Client: The target is the bacterial anaerobic ribonucleoside-triphosphate reductase activating protein: MTDLRLGGLARLSTCDWPGELVATLFCQGCPWRCPYCHNTHLLSATAPAALTWNEAVAFLESRRGLLDGVVFSGGEPTLQTVLPDAIATVRSMGFKIGLHTAGPFPDRLERVLSLVDWVGFDVKAPFEDYDCLTGVTGSGDKARDSLIRLLAAGTQRDIRITADPAWADAGALERIGHDLAALGAEPPRVQAYRPNT

The starting minibinder is: GLNPFELMEQDPEGFKQVLKKLIRGHMRLKPKDPLEAIYQMLVDIFGEVFTPAQMKKLKVFLQKHFNQLAEEVRRELAQ

The two are predicted to dock like this:
């Protein structure tokens, strides 16, 4: 088992997986640099870890039978190639598995979907606008491909966007709706943006 | 997303559902004092995040509702 790098732990959350009482593991690192990121402290792959993987596992062991599940969130969990092993470990403890992802790595997402009970999938913008938003060429194609694979797997999911006033005007939301409808997906759930202070 | 203290104050019926989940989990463990076990879990998780006054309000809420919620859980498990 290799060490999943963690920037934080929410020991009890009622909002990270609708209807479920969970702990949330905040994975360190993200390949994208979106403006208005919710978790800017998690972007750096080299920032000091907030806790070790062993400390997180020890906490989760103390909560077996008390929590419904564990959500892998953070920056971008699929950035870390040890994610499947980490998921398997937590699943073996009896927890349901949730995943938050923006879908930058379709192949990696697909590899874990059989181990994951629920996905919160974050759509950042209309797919054609992703390169400018994320700072990464081709990122819209990756997000689109990831969502296609998620839909094909049939995993329970919540497709969501953050209503950032700087870009989330009615035209952008309509274009996102068209992008999702073209893939056969449901309309996204709009989340309120809470800027860091 | 609301933290548990905010949930208790802004959506107390929603917070009662969270408490029922905790009660159901603790019934399997059969602690000597289930109310105190649940409260101690909340202290362990939130004691360094919430003020002592906030933790006291959480305890008072739990004390007020525990018996009714526990009875509801018992009835649901018997079905």
């Amino acid at each position: 088992m290799t060490d999943l790098r963690l920037g934080g732990l929410a020991r009890l959350s009622t909002c990270d997986w609708p209807g479920e009482l969970v702990a949330t593991l905040f994975c360190q690192g993200c390949p994208w640099r979106c403006p208005y990121c919710h978790n800017t402290h998690l972007l750096s792959a080299t920032a000091p870890a907030a806790l070790t993987w062993n400390e997180a596992v020890a906490f989760l062991e103390s909560r077996r039978g008390l929590l419904d599940g564990v959500v892998f969130s953070g920056g971008e969990p699929t950035l870390q190639t040890v994610l499947p092993d980490a998921i398997a470990t937590v699943r073996s403890m009896g927890f349901k598995i949730g995943l938050h992802t923006a879908g930058p790595f379709p192949d990696r997402l697909e590899r874990v979907l059989s181990l994951v009970d629920w996905v919160g999938f974050d759509v950042k913008a209309p797919f054609e606008d992703y390169d400018c938003l994320t700072g990464v060429t081709g990122s819209g194609d990756k997000a689109r491909d990831s969502l296609i694979r998620l839909l094909a797997a049939g995993t329970q999911r919540d497709i969501r966007i953050t209503a950032d006033p700087a870009w989330a005007d009615a035209g952008a939301l309509e274009r996102i709706g068209h992008d999702l409808a073209a893939l056969g997906a449901e309309p996204p759930r709009v989340q309120a943006y809470r800027p860091n202070t | 997303g609301l933290n548990p203290f905010e949930l208790m104050e802004q959506d107390p019926e929603g917070f009662k559902q969270v408490l029922k989940k905790l009660i159901r989990g603790h019934m399997r463990l059969k602690p000597k004092d289930p109310l105190e076990a649940i409260y101690q879990m909340l202290v362990d998780i939130f004691g360094e995040v919430f003020t002592p006054a906030q933790m006291k309000k959480l305890k008072v809420f739990l004390q007020k509702h525990f018996n009714q919620l526990a009875e509801e859980v018992r009835r649901e498990l018997a079905q």

Consultant: All structures and outcomes here come from computed predictions, not measurements.

Client: What does Lys21→Phe/Gly25→Arg/Asp44→Tyr do to the binder?

Consultant: Its Lys21, in helix 2, packs against target Leu21 and forms a salt bridge with Asp68. Gly25 grazes target Gly65 and Leu66, and Asp44 grazes Arg63. Predicted affinity decreases sharply, and no reliable pose emerges. Losing the salt bridge or crowding glycine's space could be responsible.

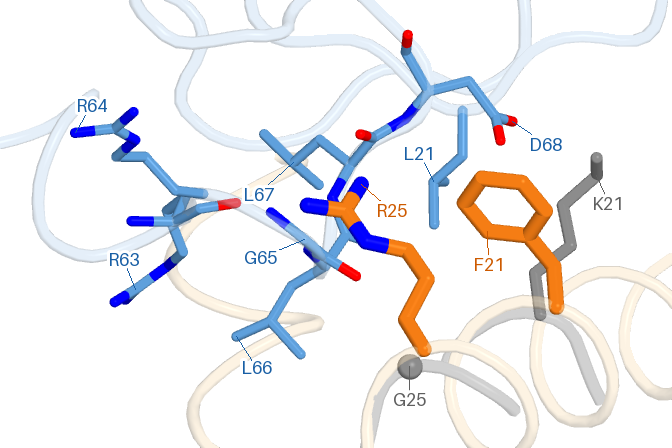
Lys21→Phe/Gly25→Arg overlaid on the parent's pose near target Leu21, Leu66 and Asp68, with old side chains gray, new ones orange and target residues blue. Only one of the repeated predictions is pictured each time, with dashes for its possible hydrogen bonds; the text counts only contacts that most of the models share.

Client: And Leu2→Lys/Ile45→Tyr?

Consultant: Leu2's backbone hydrogen-bonds to target Thr14, while Ile45, in helix 3, rests on target Arg11 and Leu12. Computed binding goes down. The placement becomes uncertain, perhaps because tyrosine fits poorly there.

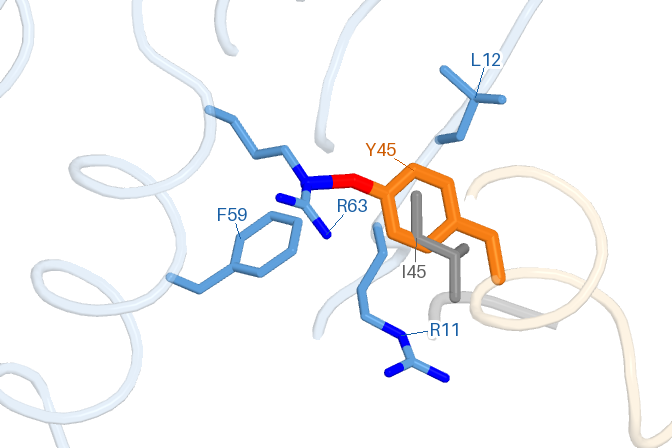
Ile45→Tyr beside target Arg11, Leu12 and Arg63.

Client: What about Leu7→Phe/Met41→Phe/Asp44→Val?

Consultant: Leu7, in helix 1, contacts target Thr14; in helix 3, Met41 packs against target Arg63 and Asp44 brushes it. Predicted binding is much stronger, making this the parent sequence. Phe7 retains Thr14, Phe41 meets target Leu66, and Val44 makes no lasting contact. Binder Lys21 gains a hydrogen bond to target Gly19's backbone, and Pro4 reaches Thr14. The interface seems to resettle favorably, though no single change can be credited.

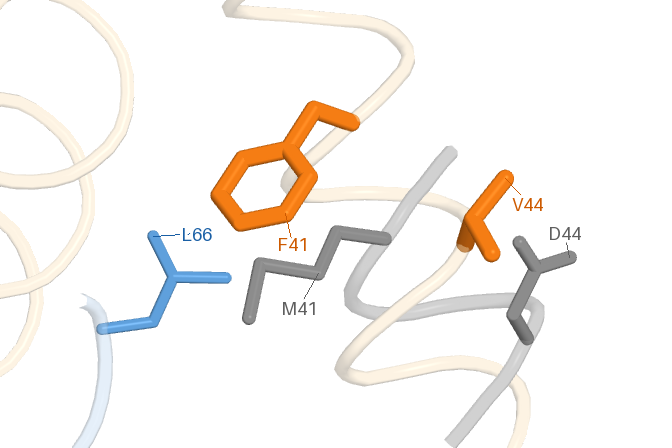
Met41→Phe/Asp44→Val near target Leu66, with the old binder overlaid on the new pose.

Client: How does Asn3→Thr/His26→Met fare?

Consultant: Asn3, in the opening loop, only skims target Thr14, as His26 does target Leu66. The pair is predicted to destabilize the complex severely, leaving no dependable pose. Such faint contacts do not explain why.

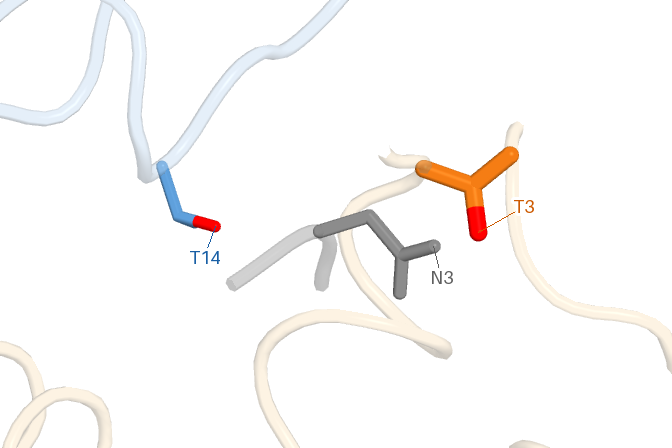
Asn3→Thr next to target Thr14.

Client: What happens with Gly1→Leu/Pro4→Lys/Phe41→Met?

Consultant: Gly1's backbone hydrogen-bonds to target Arg194, Pro4 sits on target Thr14, and Phe41 on Leu66. Computed binding goes down steeply, without a trustworthy pose. Possibly proline's rigid ring helps shape the start of helix 1.

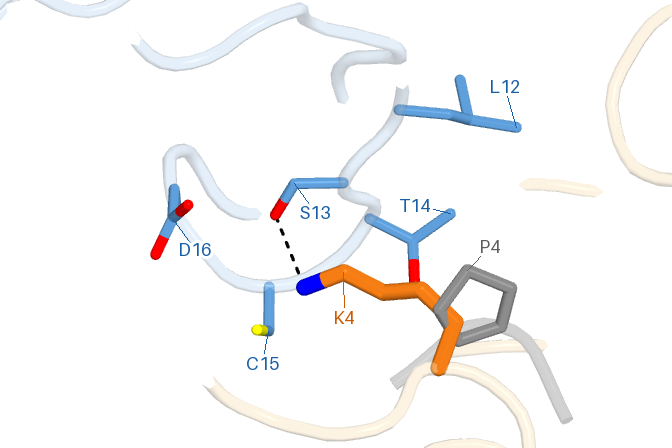
Pro4→Lys by the target stretch from Leu12 to Asp16.

Client: And Phe7→Leu/Lys32→Asp?

Consultant: Phe7 lies against target Thr14, while Lys32, in a loop, has no stable contact. Predicted affinity increases, and both changes enter the parent sequence. Leu7 keeps Thr14, Asp32 remains unengaged, and binder Val49 loses target Leu12. The contacts leave the gain unexplained.

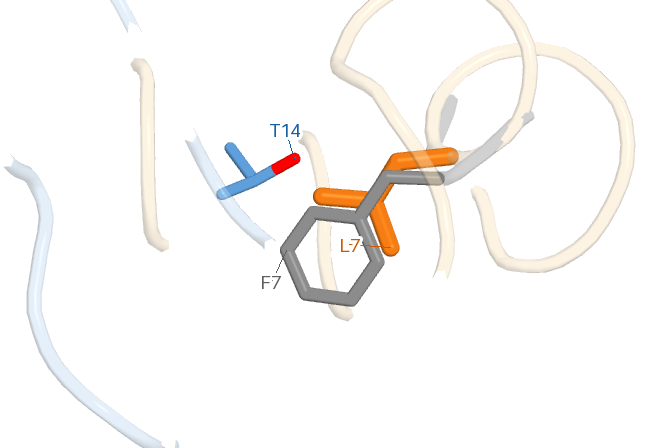
Phe7→Leu at target Thr14.

Client: What comes of Val18→Ile/Leu29→Lys/Phe41→Val?

Consultant: Val18, in helix 2, touches target Leu21; Leu29 and Phe41 both touch target Leu66. This round is predicted to be deleterious. Ile18 adds target Thr14 and Lys29 hydrogen-bonds to Arg64's backbone, but Val41 disengages and binder Lys21 loses its bond to Gly19. The new contacts apparently cannot repay that bond and the lost hydrophobic packing.

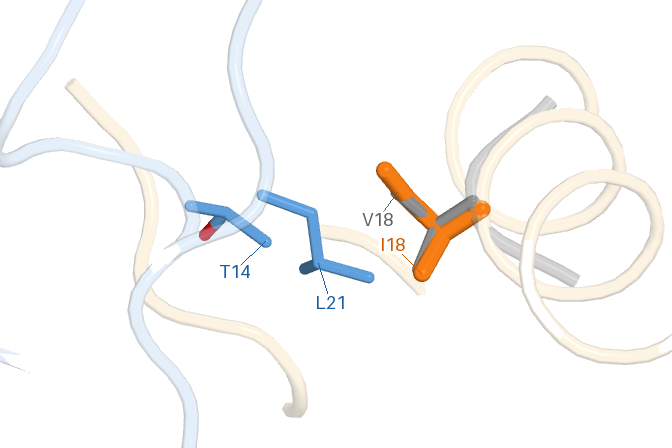
Val18→Ile with target Thr14 and Leu21.

Client: How about Leu29→Tyr/Phe41→Tyr/Ile45→Leu?

Consultant: Leu29 and Phe41 cover target Leu66, and Ile45 now leans on target Arg63. Predicted binding is far weaker. Tyr41 holds Leu66, but Tyr29 merely grazes Arg64, and Leu45 barely reaches Leu12 and Arg63. Looser packing at binder positions 29 and 45 is a plausible cause.

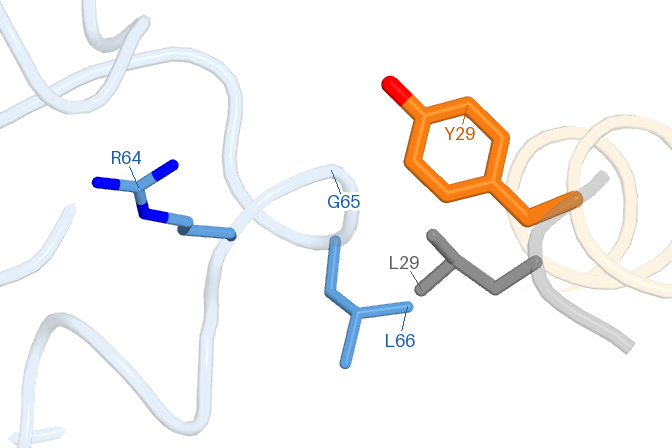
Leu29→Tyr near target Arg64, Gly65 and Leu66.

Client: What does Gly1→Leu/Asn3→Thr/Phe41→Met do?

Consultant: Gly1 has its backbone bond to target Arg194, Asn3 skims target Thr14 and Cys15, and Phe41 contacts Leu66. The combination is predicted to stabilize the complex and becomes the parent sequence. Leu1 packs on target Cys15 and Pro18, Thr3 stays peripheral, and Met41 has no steady partner. Binder Leu22 gains target Leu66, Leu29 gains Gly65, and Ile45 regains Leu12, so broader nonpolar packing probably helps.

All three changes appeared in earlier losing rounds, which casts suspicion on their companions, Pro4→Lys and His26→Met, although the parent sequence differed then.

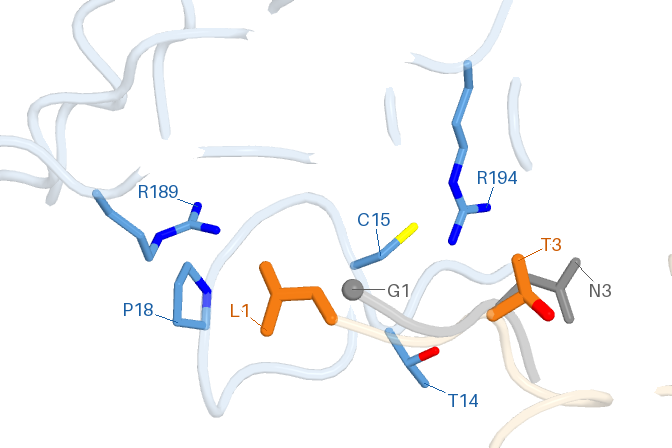
Gly1→Leu/Asn3→Thr among target Thr14, Cys15, Pro18 and Arg194.

Client: And Glu6→Ile/Lys21→Tyr/His26→Arg?

Consultant: Glu6 forms a salt bridge with target Arg194, Lys21 bonds to target Asp68 and Gly19, and His26 brushes Leu66. Predicted affinity decreases greatly, with no convincing pose. Neither isoleucine nor tyrosine can maintain a salt bridge, which may explain it.

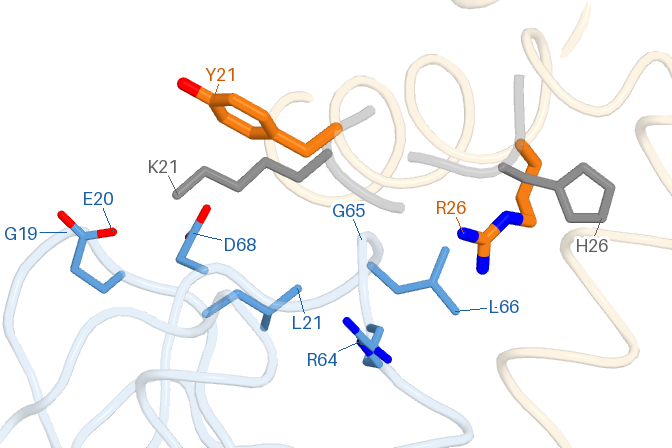
Lys21→Tyr/His26→Arg overlaid on the parent's pose near target Gly19, Leu66 and Asp68.

Client: What about Leu1→Glu/Lys21→Leu/Leu22→Ala?

Consultant: Leu1 covers target Cys15 and Pro18, Lys21 links to target Gly19 and Asp68, and Leu22 spans target Leu21 and Leu66. The round is predicted to be strongly deleterious, and the binder's position is unresolved. It puts charge by a nonpolar patch, removes a charge pair and shrinks a hydrophobic side chain; any of these could matter.

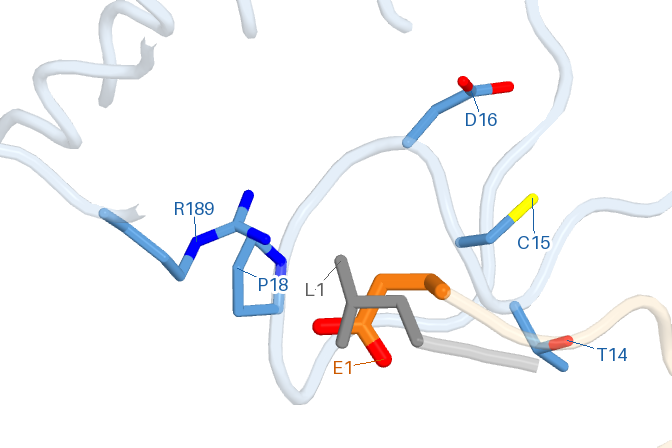
Leu1→Glu overlaid on the parent's pose by target Cys15, Asp16 and Pro18.

Client: How does Leu1→Trp/Lys21→His/Leu29→Glu turn out?

Consultant: Leu1 and Lys21 have those same partners, and Leu29 lies across target Gly65 and Leu66. Computed binding goes down markedly. Trp1 swaps target Pro18 for Gln191, and Glu29 keeps only Gly65. His21 packs on target Leu21 and hydrogen-bonds to Asp68 and Leu66's backbone, but forms no salt bridge. Those bonds seem insufficient to offset the losses.

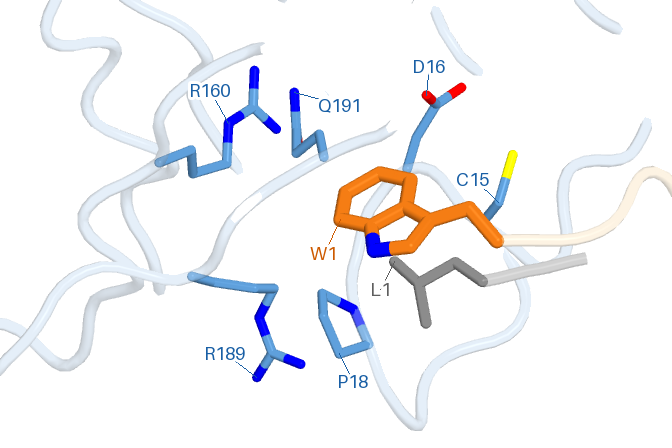
Leu1→Trp near target Cys15, Pro18 and Gln191.

Client: And Leu1→Val/Glu6→Gln/Glu48→Tyr?

Consultant: Leu1 touches target Cys15 and Pro18, and Glu6 pairs with Arg194. Glu48, in helix 3, packs on target Arg11 and pairs with Arg63. Predicted binding is much weaker. Val1 reaches only Cys15, Gln6 loses contact, and Tyr48 keeps just Arg11. Glutamine resembles glutamate in size, suggesting that charge sustains the contact at position 6.

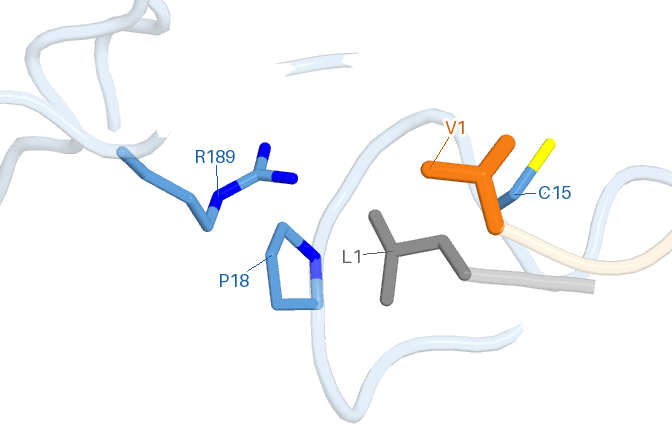
Leu1→Val beside target Cys15 and Pro18.

Client: What happens with Pro4→Gly/Glu6→Arg/Leu29→Tyr?

Consultant: Pro4 rests on target Thr14, Glu6 pairs with Arg194, and Leu29 meets Gly65 and Leu66. These changes are predicted to destabilize the complex greatly, and no credible pose results. Arg6 might repel target Arg194, while glycine may loosen helix 1.

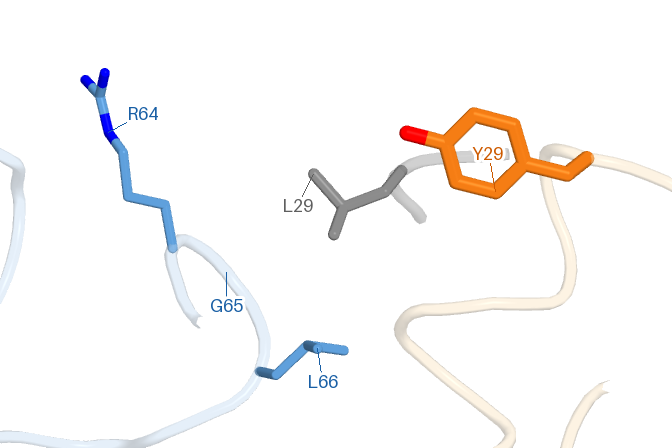
Leu29→Tyr overlaid on the parent's pose by target Arg64, Gly65 and Leu66.

Client: What about Leu1→Met/Glu6→Tyr/Glu48→Lys?

Consultant: Leu1 sits on target Cys15 and Pro18, while the glutamates pair with target Arg194 and Arg63. Predicted affinity decreases substantially. Met1 and Tyr6 make no lasting contact, Lys48 only grazes target Arg11, and binder Leu2 and Pro4 both leave target Thr14. Losing both salt bridges and the grip of the binder's opening residues probably contributes.

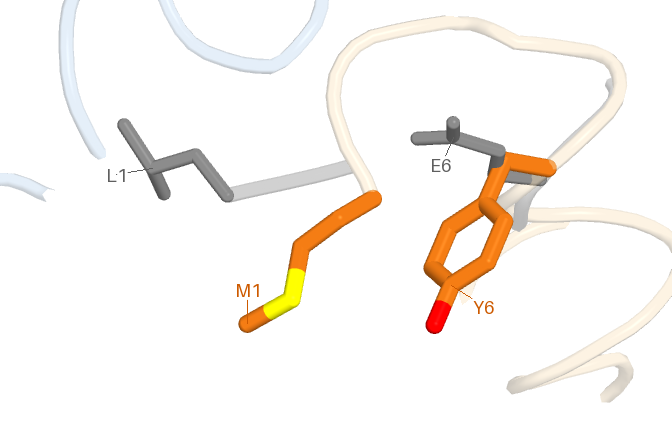
Leu1→Met/Glu6→Tyr, with the old binder overlaid on the new pose.

Client: Which design is best overall?

Consultant: The one from round nine, with far stronger predicted binding than the start and a confidently modelled interface. Its net changes are Gly1→Leu/Asn3→Thr/Lys32→Asp/Asp44→Val, giving: LLTPFELMEQDPEGFKQVLKKLIRGHMRLKPDDPLEAIYQMLVVIFGEVFTPAQMKKLKVFLQKHFNQLAEEVRRELAQ

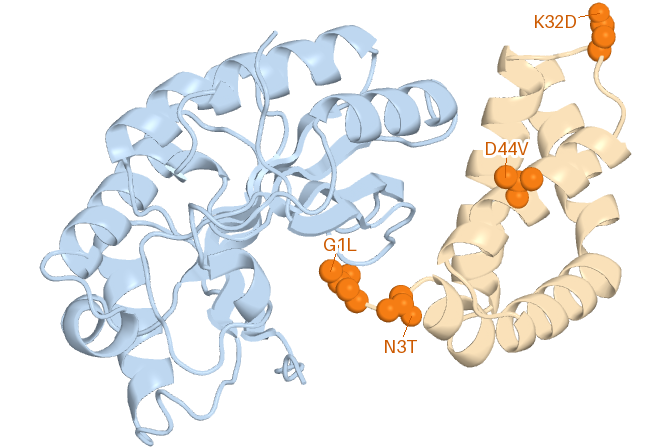
The final complex, with the target pale blue, the binder pale orange and side chains that differ from the start as orange spheres.

Client: So what does this target want from a binder?

Consultant: The predictions favor nonpolar packing supported by complementary charges. Binder Leu1 covers target Cys15 and Pro18, while Pro4, Leu7 and Leu2's backbone engage Thr14. Binder Val18, Leu22 and Leu29 supply aliphatic side chains for target Leu21 and Leu66, and binder Ile45, Phe46 and Val49 gather around target Leu12. Glutamates at binder positions 6 and 48 suit target Arg194 and Arg63, and lysine at 21 suits Asp68 and Gly19's backbone.

The predictions argue against removing or reversing those charges, replacing Pro4, shrinking Leu22, exchanging Leu1 for the other side chains tried, or putting charged or aromatic residues at 29. Because every round combines changes, each individual preference remains an inference.